# Reshaping a helical minibinder against a DUF1697 protein

The starting design is a 79-residue helical minibinder that rests its first and third helices against a DUF1697-containing protein from Hyphomicrobiales.

Target sequence: MTVYIALLRAVNVSGTALPMTELKSICEGLGFTDVKTYIQSGNVLFRSDEAEAKVAEKLDETLGKKFGKKPGVMVRSTQELEAIVENAPFPKAKPNFLLVLFLPEKATKDALDKMVAPDGEEAVIAGREIYVHYPIGSGKSKLKLPALKPGTSRNFNTVRKLAEMARAMEG

Starting binder sequence: EEEERRRRERLEEEFNKLAEEILQQLYAQARDAKNIERAAEIVDRFFERRKFSPELYEILEDEVDPFLFEFKLYIEENQ

Computed backbone of the complex, before any changes:
């Protein structure tokens, strides 16, 4: 069985809420085991024998039926999260000002071409992730970056915690 | 030992449920602002008025930053 981490796009920011207890029940109903959620932004860890693409599809489709629109689900393995943590650029950034954008597909080489960074934001493409350092924090940032739209972001504290939780599940 | 581990897991779930209740209340107020600067202001005042344990504070702060970020994107898409 593989340990997966699913990150849900844009939960709890619209008028449609998703309690984490409900997310856990949904995952259990899909046959995922050892289901754990972390905080309220739509982070769920579980085991499955299915391939990543199938896991993502099942969860996105079920959530899509519930909300009337598929939210977008980014899935990673323990090893992928650990690599994301180990290879992070911006070693001087405050962890809560360093965000990892998780994308459903590999970022294109031109993903940053239309970036407008009025607050000095910096970005590095790394496969299916884009690291973004927000000097004034992401919540107050005026960054324009179209590549953000299909994905979902977590700050580095959350990413490290998820990697730790996933490793603990690996035994 | 097994019972103690299960007890710790129940306590952790109760802690996360408390954090969920706090954040849902905060997010409802922030969403009603329909403006990112106003929402950030509501968040700042929320933390100024309350005292949380260091562990709870860290969790809440880590949730709020990505909430404000994704809320901004949501507002921009739904202008």
């Amino acid at each position: 069985m593989t340990v997966y981490i699913a990150l849900l796009r844009a939960v709890n920011v619209s008028g449609t809420a998703l309690p984490m207890t409900e997310l856990k029940s949904i995952c259990e109903g899909l046959g995922f085991t050892d289901v754990k959620t972390y905080i309220q932004s739509g982070n769920v860890l579980f085991r499955s024998d299915e391939a990543e693409a199938k896991v993502a599809e099942k969860l996105d489709e079920t959530l899509g039926k519930k909300f009337g629109k598929k939210p977008g689900v980014m899935v990673r393995s323990t090893q992928e999260l650990e690599a994301i943590v180990e290879n992070a650029p911006f070693p001087k950034a405050k962890p809560n000002f360093l965000l990892v954008l998780f994308l459903p597909e590999k970022a294109t080489k031109d993903a940053l071409d239309k970036m407008v960074a009025p607050d000095g934001e910096e970005a590095v493409i790394a496969g299916r992730e884009i690291y973004v350092h927000y000097p004034i924090g992401s919540g107050k940032s005026k960054l324009k970056l179209p590549a953000l739209k299909p994905g979902t972001s977590r700050n580095f504290n959350t990413v490290r915690k998820l990697a730790e939780m996933a490793r603990a599940m690996e035994g | 030992e097994e019972e103690e581990r299960r007890r710790r897991e129940r306590l952790e779930e109760e802690f996360n449920k408390l954090a969920e209740e706090i954040l849902q209340q905060l997010y409802a107020q922030a969403r009603d602002a329909k403006n990112i600067e106003r929402a950030a202001e509501i968040v700042d005042r929320f933390f100024e008025r309350r005292k949380f344990s260091p562990e709870l504070y860290e969790i809440l702060e880590d949730e709020v930053d990505p909430f404000l970020f994704e809320f901004k994107l949501y507002i921009e898409e739904n202008q």

Helix 3 makes most of the contacts, reaching the target's loops around Val13, Ser41 and Ser141 and its strand from Thr152 to Asn155. Helix 1 lies alongside, touching target Gln40 and Val13. All structures and outcomes here come from computational prediction, with no experimental check. Each variant is made from the current lead, the best design so far.

## The middle of helix 3

The first variant combines Phe69→Val, Glu70→Tyr and Lys72→Leu. Binder Phe69 lies against target Tyr134, Ser138, Leu148 and Ser153, Glu70 hydrogen-bonds to Thr152 and the Ala10 backbone, and Lys72 bonds to the Ser141 backbone. The variant is predicted to be the weaker binder. It has no reliable placement on the target, perhaps because it gives up two polar anchors and an aromatic contact at once.

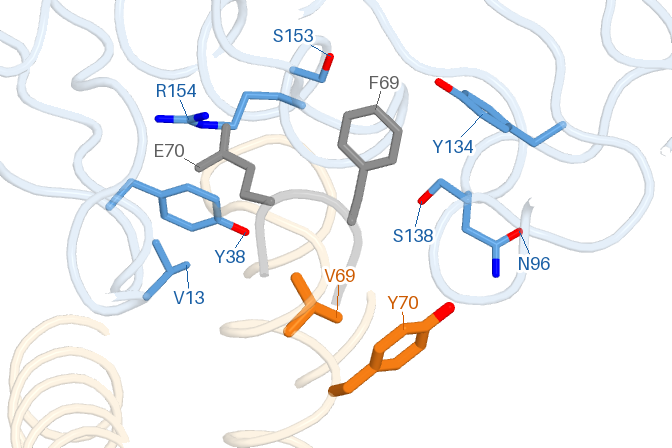
Glu70→Tyr and Phe69→Val, overlaid on the earlier design's pose near target Val13, Tyr134 and Ser153, with old side chains gray, new ones orange and target residues blue. Here and below, any dashes link polar atoms that lie close in one sampled model; the text counts only contacts that most of the models share.

Next come Arg31→Pro, Phe67→Gln and Glu70→Ala. Binder Arg31 and Phe67 both touch target Val13, Arg31 also bonds to the Asn12 backbone, and Glu70 holds Ala10 and Thr152. What these substitutions do is reduce predicted binding, and the docking becomes uncertain. All three probably loosen the hold on one target loop, and proline may also distort helix 1.

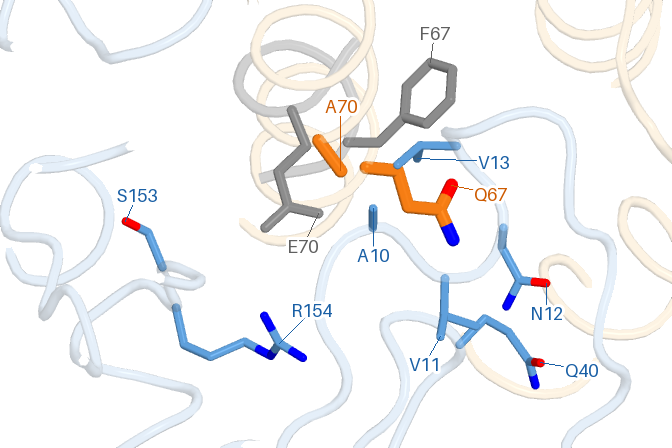
Glu70→Ala and Phe67→Gln beside target Ala10, Asn12 and Val13.

## Around the target's Asn155 and Asn157

Asn16→Leu, Asp62→His and Phe69→Tyr arrive together. Binder Asn16 has no consistent partner, Asp62 hydrogen-bonds to target Asn155 and Asn157, and Phe69 sits by Tyr134 and Leu148. The combination presumably leaves the binder on par with the current lead in modelled binding, and it is not kept. Leu16 meets target Tyr38 and Ile39, His62 still bonds to both asparagines, and Tyr69 retains Ser138 and Leu148. Histidine seems able to take over aspartate's polar role.

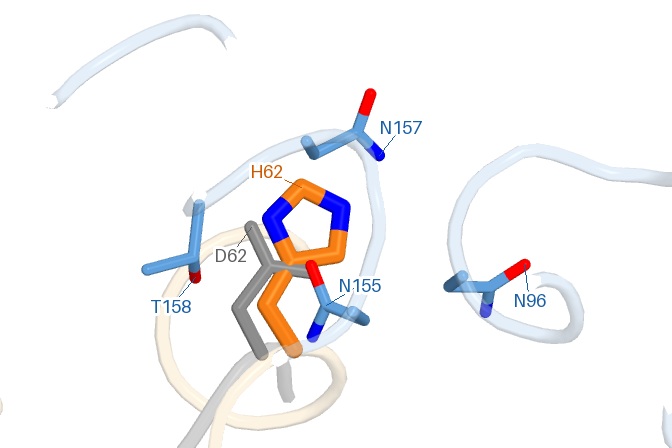
Asp62→His near target Asn155 and Asn157.

Asp62→Leu, Glu70→Leu and Lys72→Leu replace the binder's hydrogen-bonding partners for target Asn155 and Asn157, Ala10 and Thr152, and Ser141, respectively. If they are introduced, the predicted verdict is impairment. No convincing complex emerges. Leucine's side chain cannot hydrogen-bond, so it probably leaves these polar target groups covered but unsatisfied.

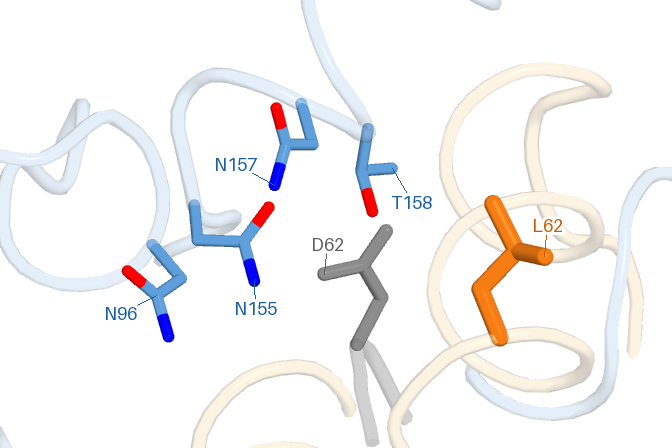
Asp62→Leu, overlaid on the earlier design's pose near target Asn155 and Asn157.

## The target's Ile39–Ser41 loop

The next variant carries Glu20→Gln, Tyr27→Phe and Leu73→Gln. Binder Glu20 leans on target Gln40, Tyr27 has no lasting contact, and Leu73 only grazes Leu148. Under these substitutions, predicted binding is much better, and the variant becomes the current lead.

Binder Gln20 now touches target Met20 and Ile39 and hydrogen-bonds to Thr37 and the Ile39 backbone. Phe27 settles against target Asn12 and Gln40, and Gln73 bonds to Arg9. The binder's unchanged Asn16 also finds the backbone of Thr37 and Ile39, while its Asp44 loses a salt bridge to target Lys140. An amide can both donate and accept hydrogen bonds, which may help seat helix 1, though the three substitutions share the credit.

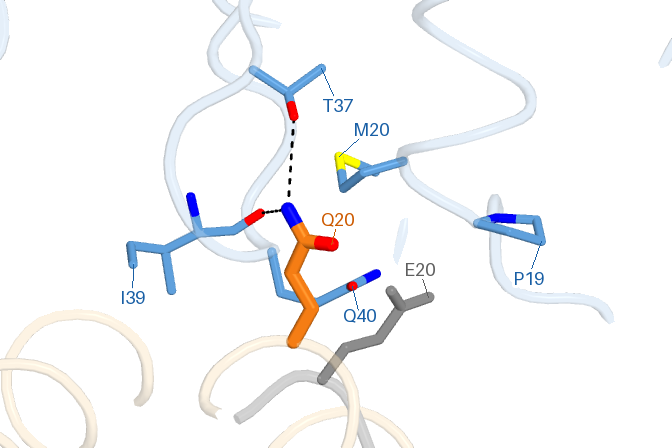
Glu20→Gln among target Met20, Thr37, Ile39 and Gln40.

Glu63→Asp and Pro66→Val follow. Binder Glu63 hydrogen-bonds to target Ser41 and the backbone of Gln40 and Ser41, while Pro66 only skims Ser41, Ser153 and Arg154. Built from the current lead, this variant is predicted to be the stronger binder, and both substitutions are carried forward. Asp63 keeps those bonds with a shorter side chain, and Val66 nestles against target Ser41 and Arg154. The pair plausibly fits more snugly, and removing a proline may steady helix 3.

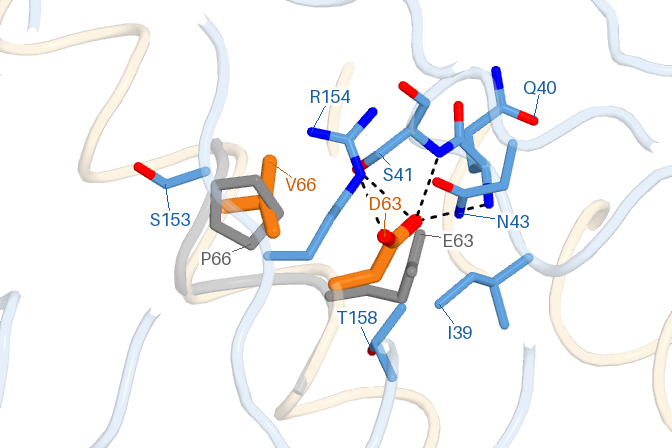
Glu63→Asp and Pro66→Val beside target Gln40, Ser41 and Arg154.

Another variant brings Phe27→Ala, Ile59→Leu and Phe69→Leu. Binder Phe27 covers target Asn12 and Gln40, Ile59 brushes Tyr38 and Ile39, and Phe69 rests on Leu148. Their effect is to reduce predicted binding sharply. All three new side chains make only glancing contact, and binder Asn16 loses its bond to target Thr37. The missing ring at position 27 is a likely cause, since alanine cannot fill that space.

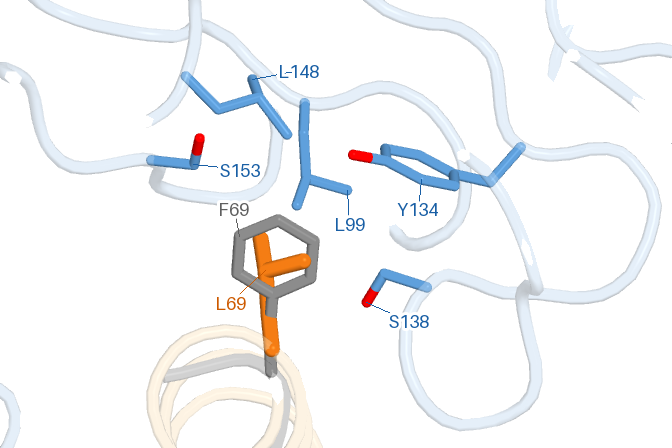
Phe69→Leu near target Leu99, Tyr134 and Leu148.

Leu23→Asn comes with Glu58→Tyr and Gln73→Asp. Binder Leu23 lies against target Ile39 and Gln40, while Glu58 is just within reach of Asn157, and Gln73 of Arg9 and Lys149. These changes make the binder far inferior to the current lead in predicted binding. Asn23 keeps only Gln40, Tyr58 makes faint contacts and Asp73 has no stable partner. Binder Asn16 and Gln20 both let go of target Thr37, suggesting that leucine's nonpolar bulk helps position helix 1.

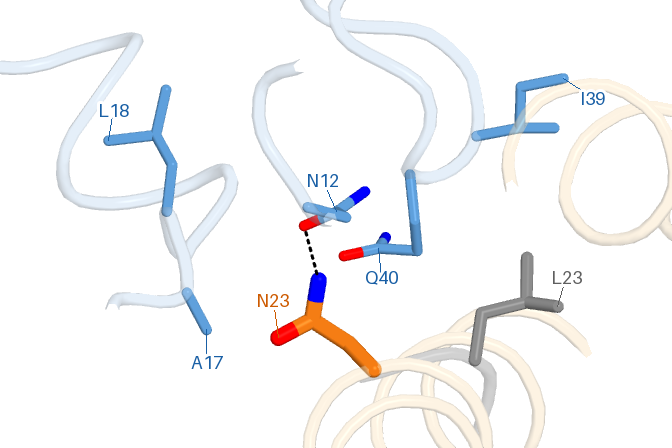
Leu23→Asn beside target Ile39 and Gln40.

Asn16→Tyr, Ala19→Phe and Asp62→Phe add three aromatic rings. Binder Asn16 bonds to the backbone of target Thr37 and Ile39, Ala19 grazes Ile39, and Asp62 bonds to Asn155 and Asn157. With these introduced, the computed verdict is severe impairment. The binder has no dependable pose, possibly because the rings crowd the interface while displacing hydrogen bonds.

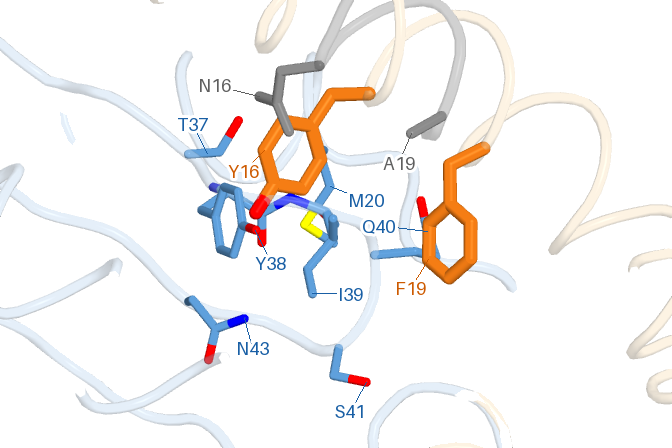
Asn16→Tyr and Ala19→Phe, overlaid on the earlier design's pose near target Thr37, Tyr38 and Ile39.

## The target's loop from Ala10 to Pro19 and its neighbors

Gln24→Phe is paired with Glu70→Ala. Binder Gln24 touches target Pro19, and Glu70 bonds to Ala10 and Thr152. Under this pair, modelled binding is much worse. Phe24 spreads across target Ala17, Leu18, Pro19 and Gln40, but Ala70 only brushes Val13. Losing the glutamate's hydrogen bonds seems to outweigh the added packing.

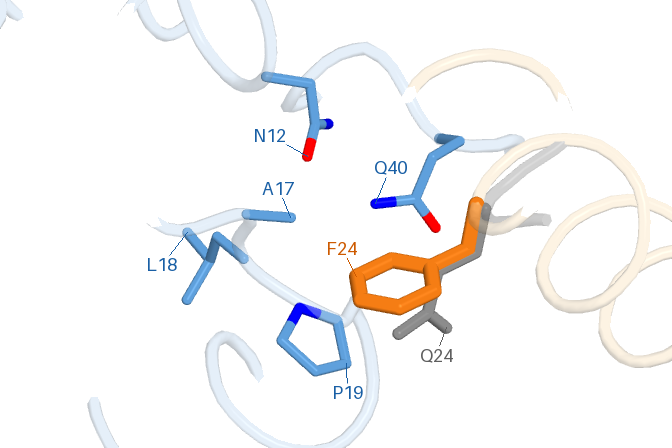
Gln24→Phe beside target Ala17, Leu18, Pro19 and Gln40.

The following variant combines Asn16→Met, Asp63→Trp and Phe71→His. Binder Asn16 holds the backbone of target Thr37 and Ile39, Asp63 holds Gln40 and Ser41, and Phe71 touches Val13. It is predicted to be a far weaker binder, with no trustworthy docking. Tryptophan is probably too large for aspartate's niche, although the other substitutions may contribute.

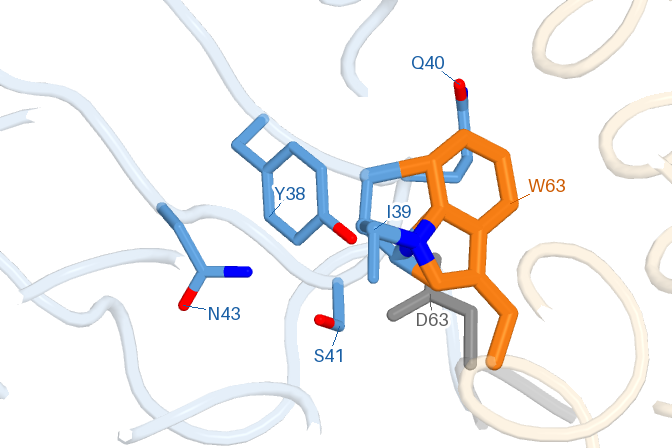
Asp63→Trp near target Ile39, Gln40 and Ser41.

Phe67→Val and Glu76→Tyr are tried together. Binder Phe67 rests against target Asn12 and Val13, while Glu76 has no regular contact in the current lead. What the pair does is greatly reduce expected binding, leaving the pose unresolved. Valine likely cannot reach the loop as the ring does, and it is also less comfortable in a helix.

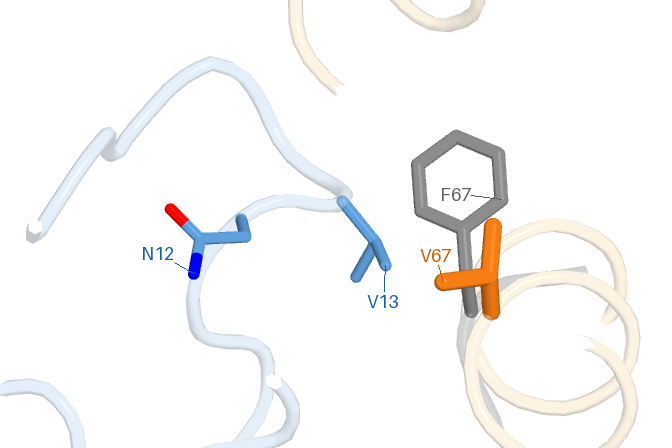
Phe67→Val beside target Asn12 and Val13.

Gln24→Phe returns, now with Ile59→Val and Phe69→Val. Binder Gln24 touches target Pro19, Ile59 skims Tyr38 and Ile39, and Phe69 lies on Leu148. This set makes the binder superior in predicted binding, and it becomes the current lead.

Phe24 again covers target Ala17, Leu18, Pro19 and Gln40, while both valines touch only lightly. Binder Asp65 gains a hydrogen bond to target Asn155, and Leu68 meets Gly139. The ring on a largely nonpolar patch is the likeliest benefit, though it is not tested alone. The result also casts suspicion on Glu70→Ala in the earlier pairing, and suggests that position 69 needs no ring.

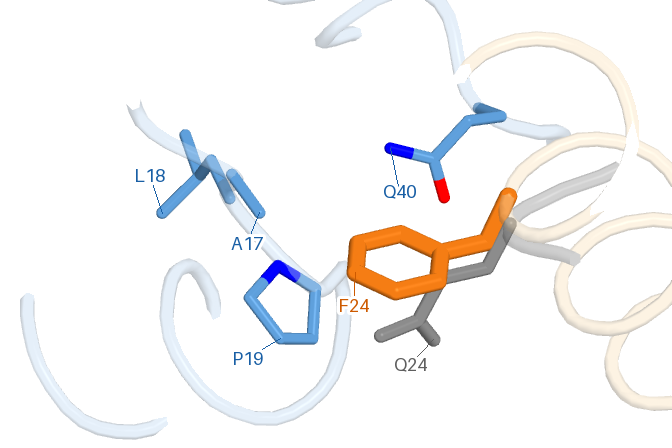
Gln24→Phe with target Ala17, Leu18, Pro19 and Gln40.

## The charged residues along helix 3

Asp63→Glu, Glu70→Ala and Glu77→Asp alter three acids. Binder Asp63 bonds to target Gln40 and Ser41, Glu70 bonds to Ala10 and Thr152, and Glu77 forms a salt bridge with Arg9 while touching Lys149. If these go in, the prediction is heavy impairment. Asp77 keeps the salt bridge, but Ala70 loses its hydrogen bonds and Glu63 retains only contact with target Ile39. Glutamate at 63 bonded well in the starting design, so its extra length alone is unlikely to explain this.

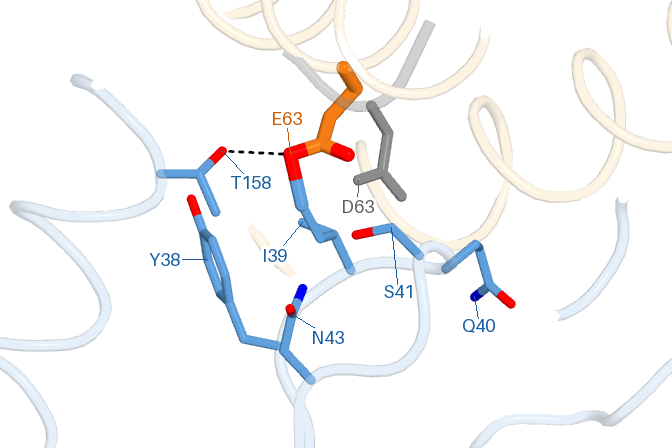
Asp63→Glu near target Ile39, Gln40 and Ser41.

Next are Asn16→Asp, Val66→Ile and Glu77→Arg. Binder Asn16 bonds to the backbone of target Thr37 and Ile39, Val66 sits against Ser41 and Arg154, and Glu77 pairs with Arg9. Under this trio, computed binding is far worse. Ile66 adds contact with target Thr158, but Arg77 puts positive charge beside Arg9, and both Asp16 and Gln20 lose their hydrogen bonds to the target. Repulsion and the loss of asparagine's donor group could each be responsible.

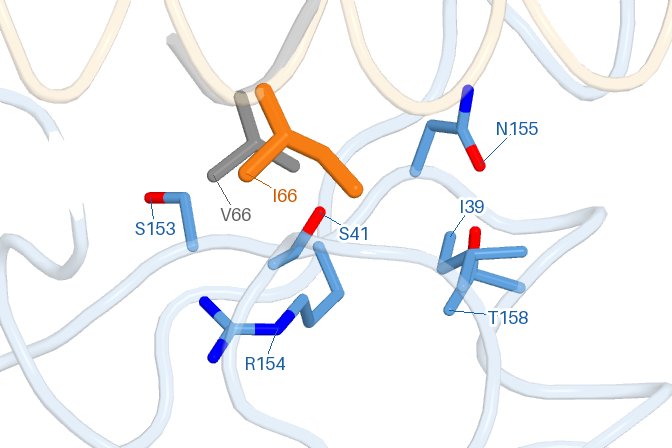
Val66→Ile beside target Ser41, Arg154 and Thr158.

Glu70→Met and Lys72→Arg replace the binder's links to target Ala10 and Thr152 and to the Ser141 backbone. The resulting variant is predicted to bind more weakly than the current lead. Arg72 bonds to the backbone of target Gly139 instead, while Met70 brushes its surroundings without any hydrogen bond. Similar length is apparently no substitute for a carboxylate.

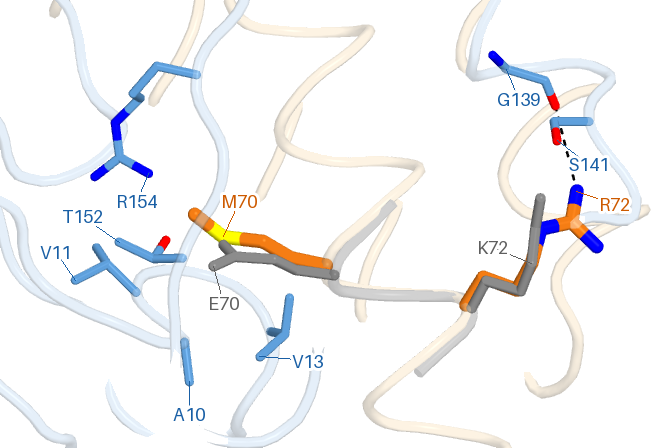
Glu70→Met and Lys72→Arg near target Ala10, Gly139, Ser141 and Thr152.

Glu70→Lys and Glu77→Lys reverse the binder's charges facing target Ala10 and Thr152, and Arg9 and Lys149. Together they cut predicted binding drastically, and no credible pose remains. Lysine cannot accept the hydrogen bonds that Glu70 does, and at position 77 it probably faces repulsion.

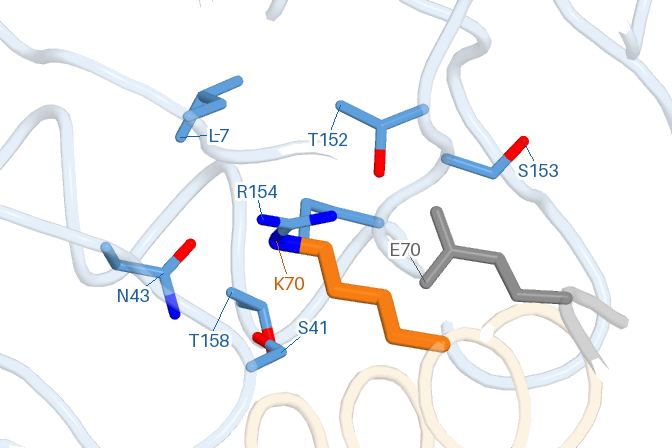
Glu70→Lys, overlaid on the earlier design's pose near target Ser41, Thr152 and Arg154.

## What this target wants from a binder

The best design overall carries Glu20→Gln, Gln24→Phe, Tyr27→Phe, Ile59→Val, Glu63→Asp, Pro66→Val, Phe69→Val and Leu73→Gln. It is predicted to bind far better than the start, with a confidently modelled interface.

Final binder sequence: EEEERRRRERLEEEFNKLAQEILFQLFAQARDAKNIERAAEIVDRFFERRKFSPELYEVLEDDVDVFLVEFKQYIEENQ

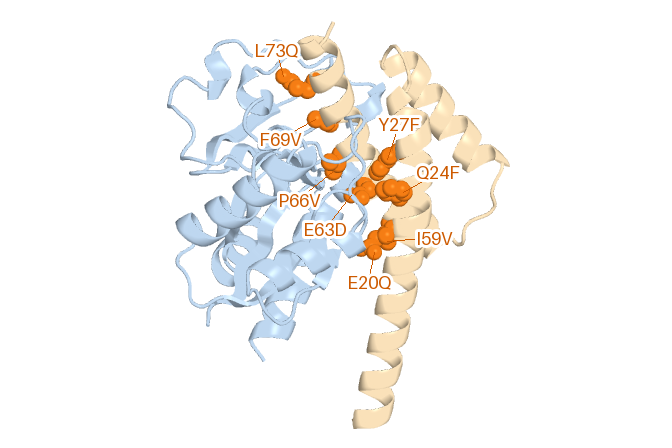
The final complex, with the target pale blue, the binder pale orange and side chains that differ from the start as orange spheres.

Because substitutions came in groups, each position's role is an inference. On binder helix 1, the predictions favor amides at 16 and 20 for the target's Thr37–Ile39 stretch, leucine at 23 against Ile39, and phenylalanines at 24 and 27 over Ala17–Pro19, Asn12 and Gln40.

On helix 3, they favor a hydrogen-bonding side chain at 62 for target Asn155 and Asn157, aspartate at 63 with valine at 66 around Ser41, and phenylalanine at 67 against Val13. Lys72 supplies a bond to the target's Ser141 backbone, and Glu77 complements Arg9. Glu70 has the most consistent support, as every variant replacing it is predicted to bind worse. Valine suffices at 59 and 69.

The predictions argue against trading these polar anchors for nonpolar bulk, shrinking the rings at 27 and 67, or placing positive charge at 70 and 77.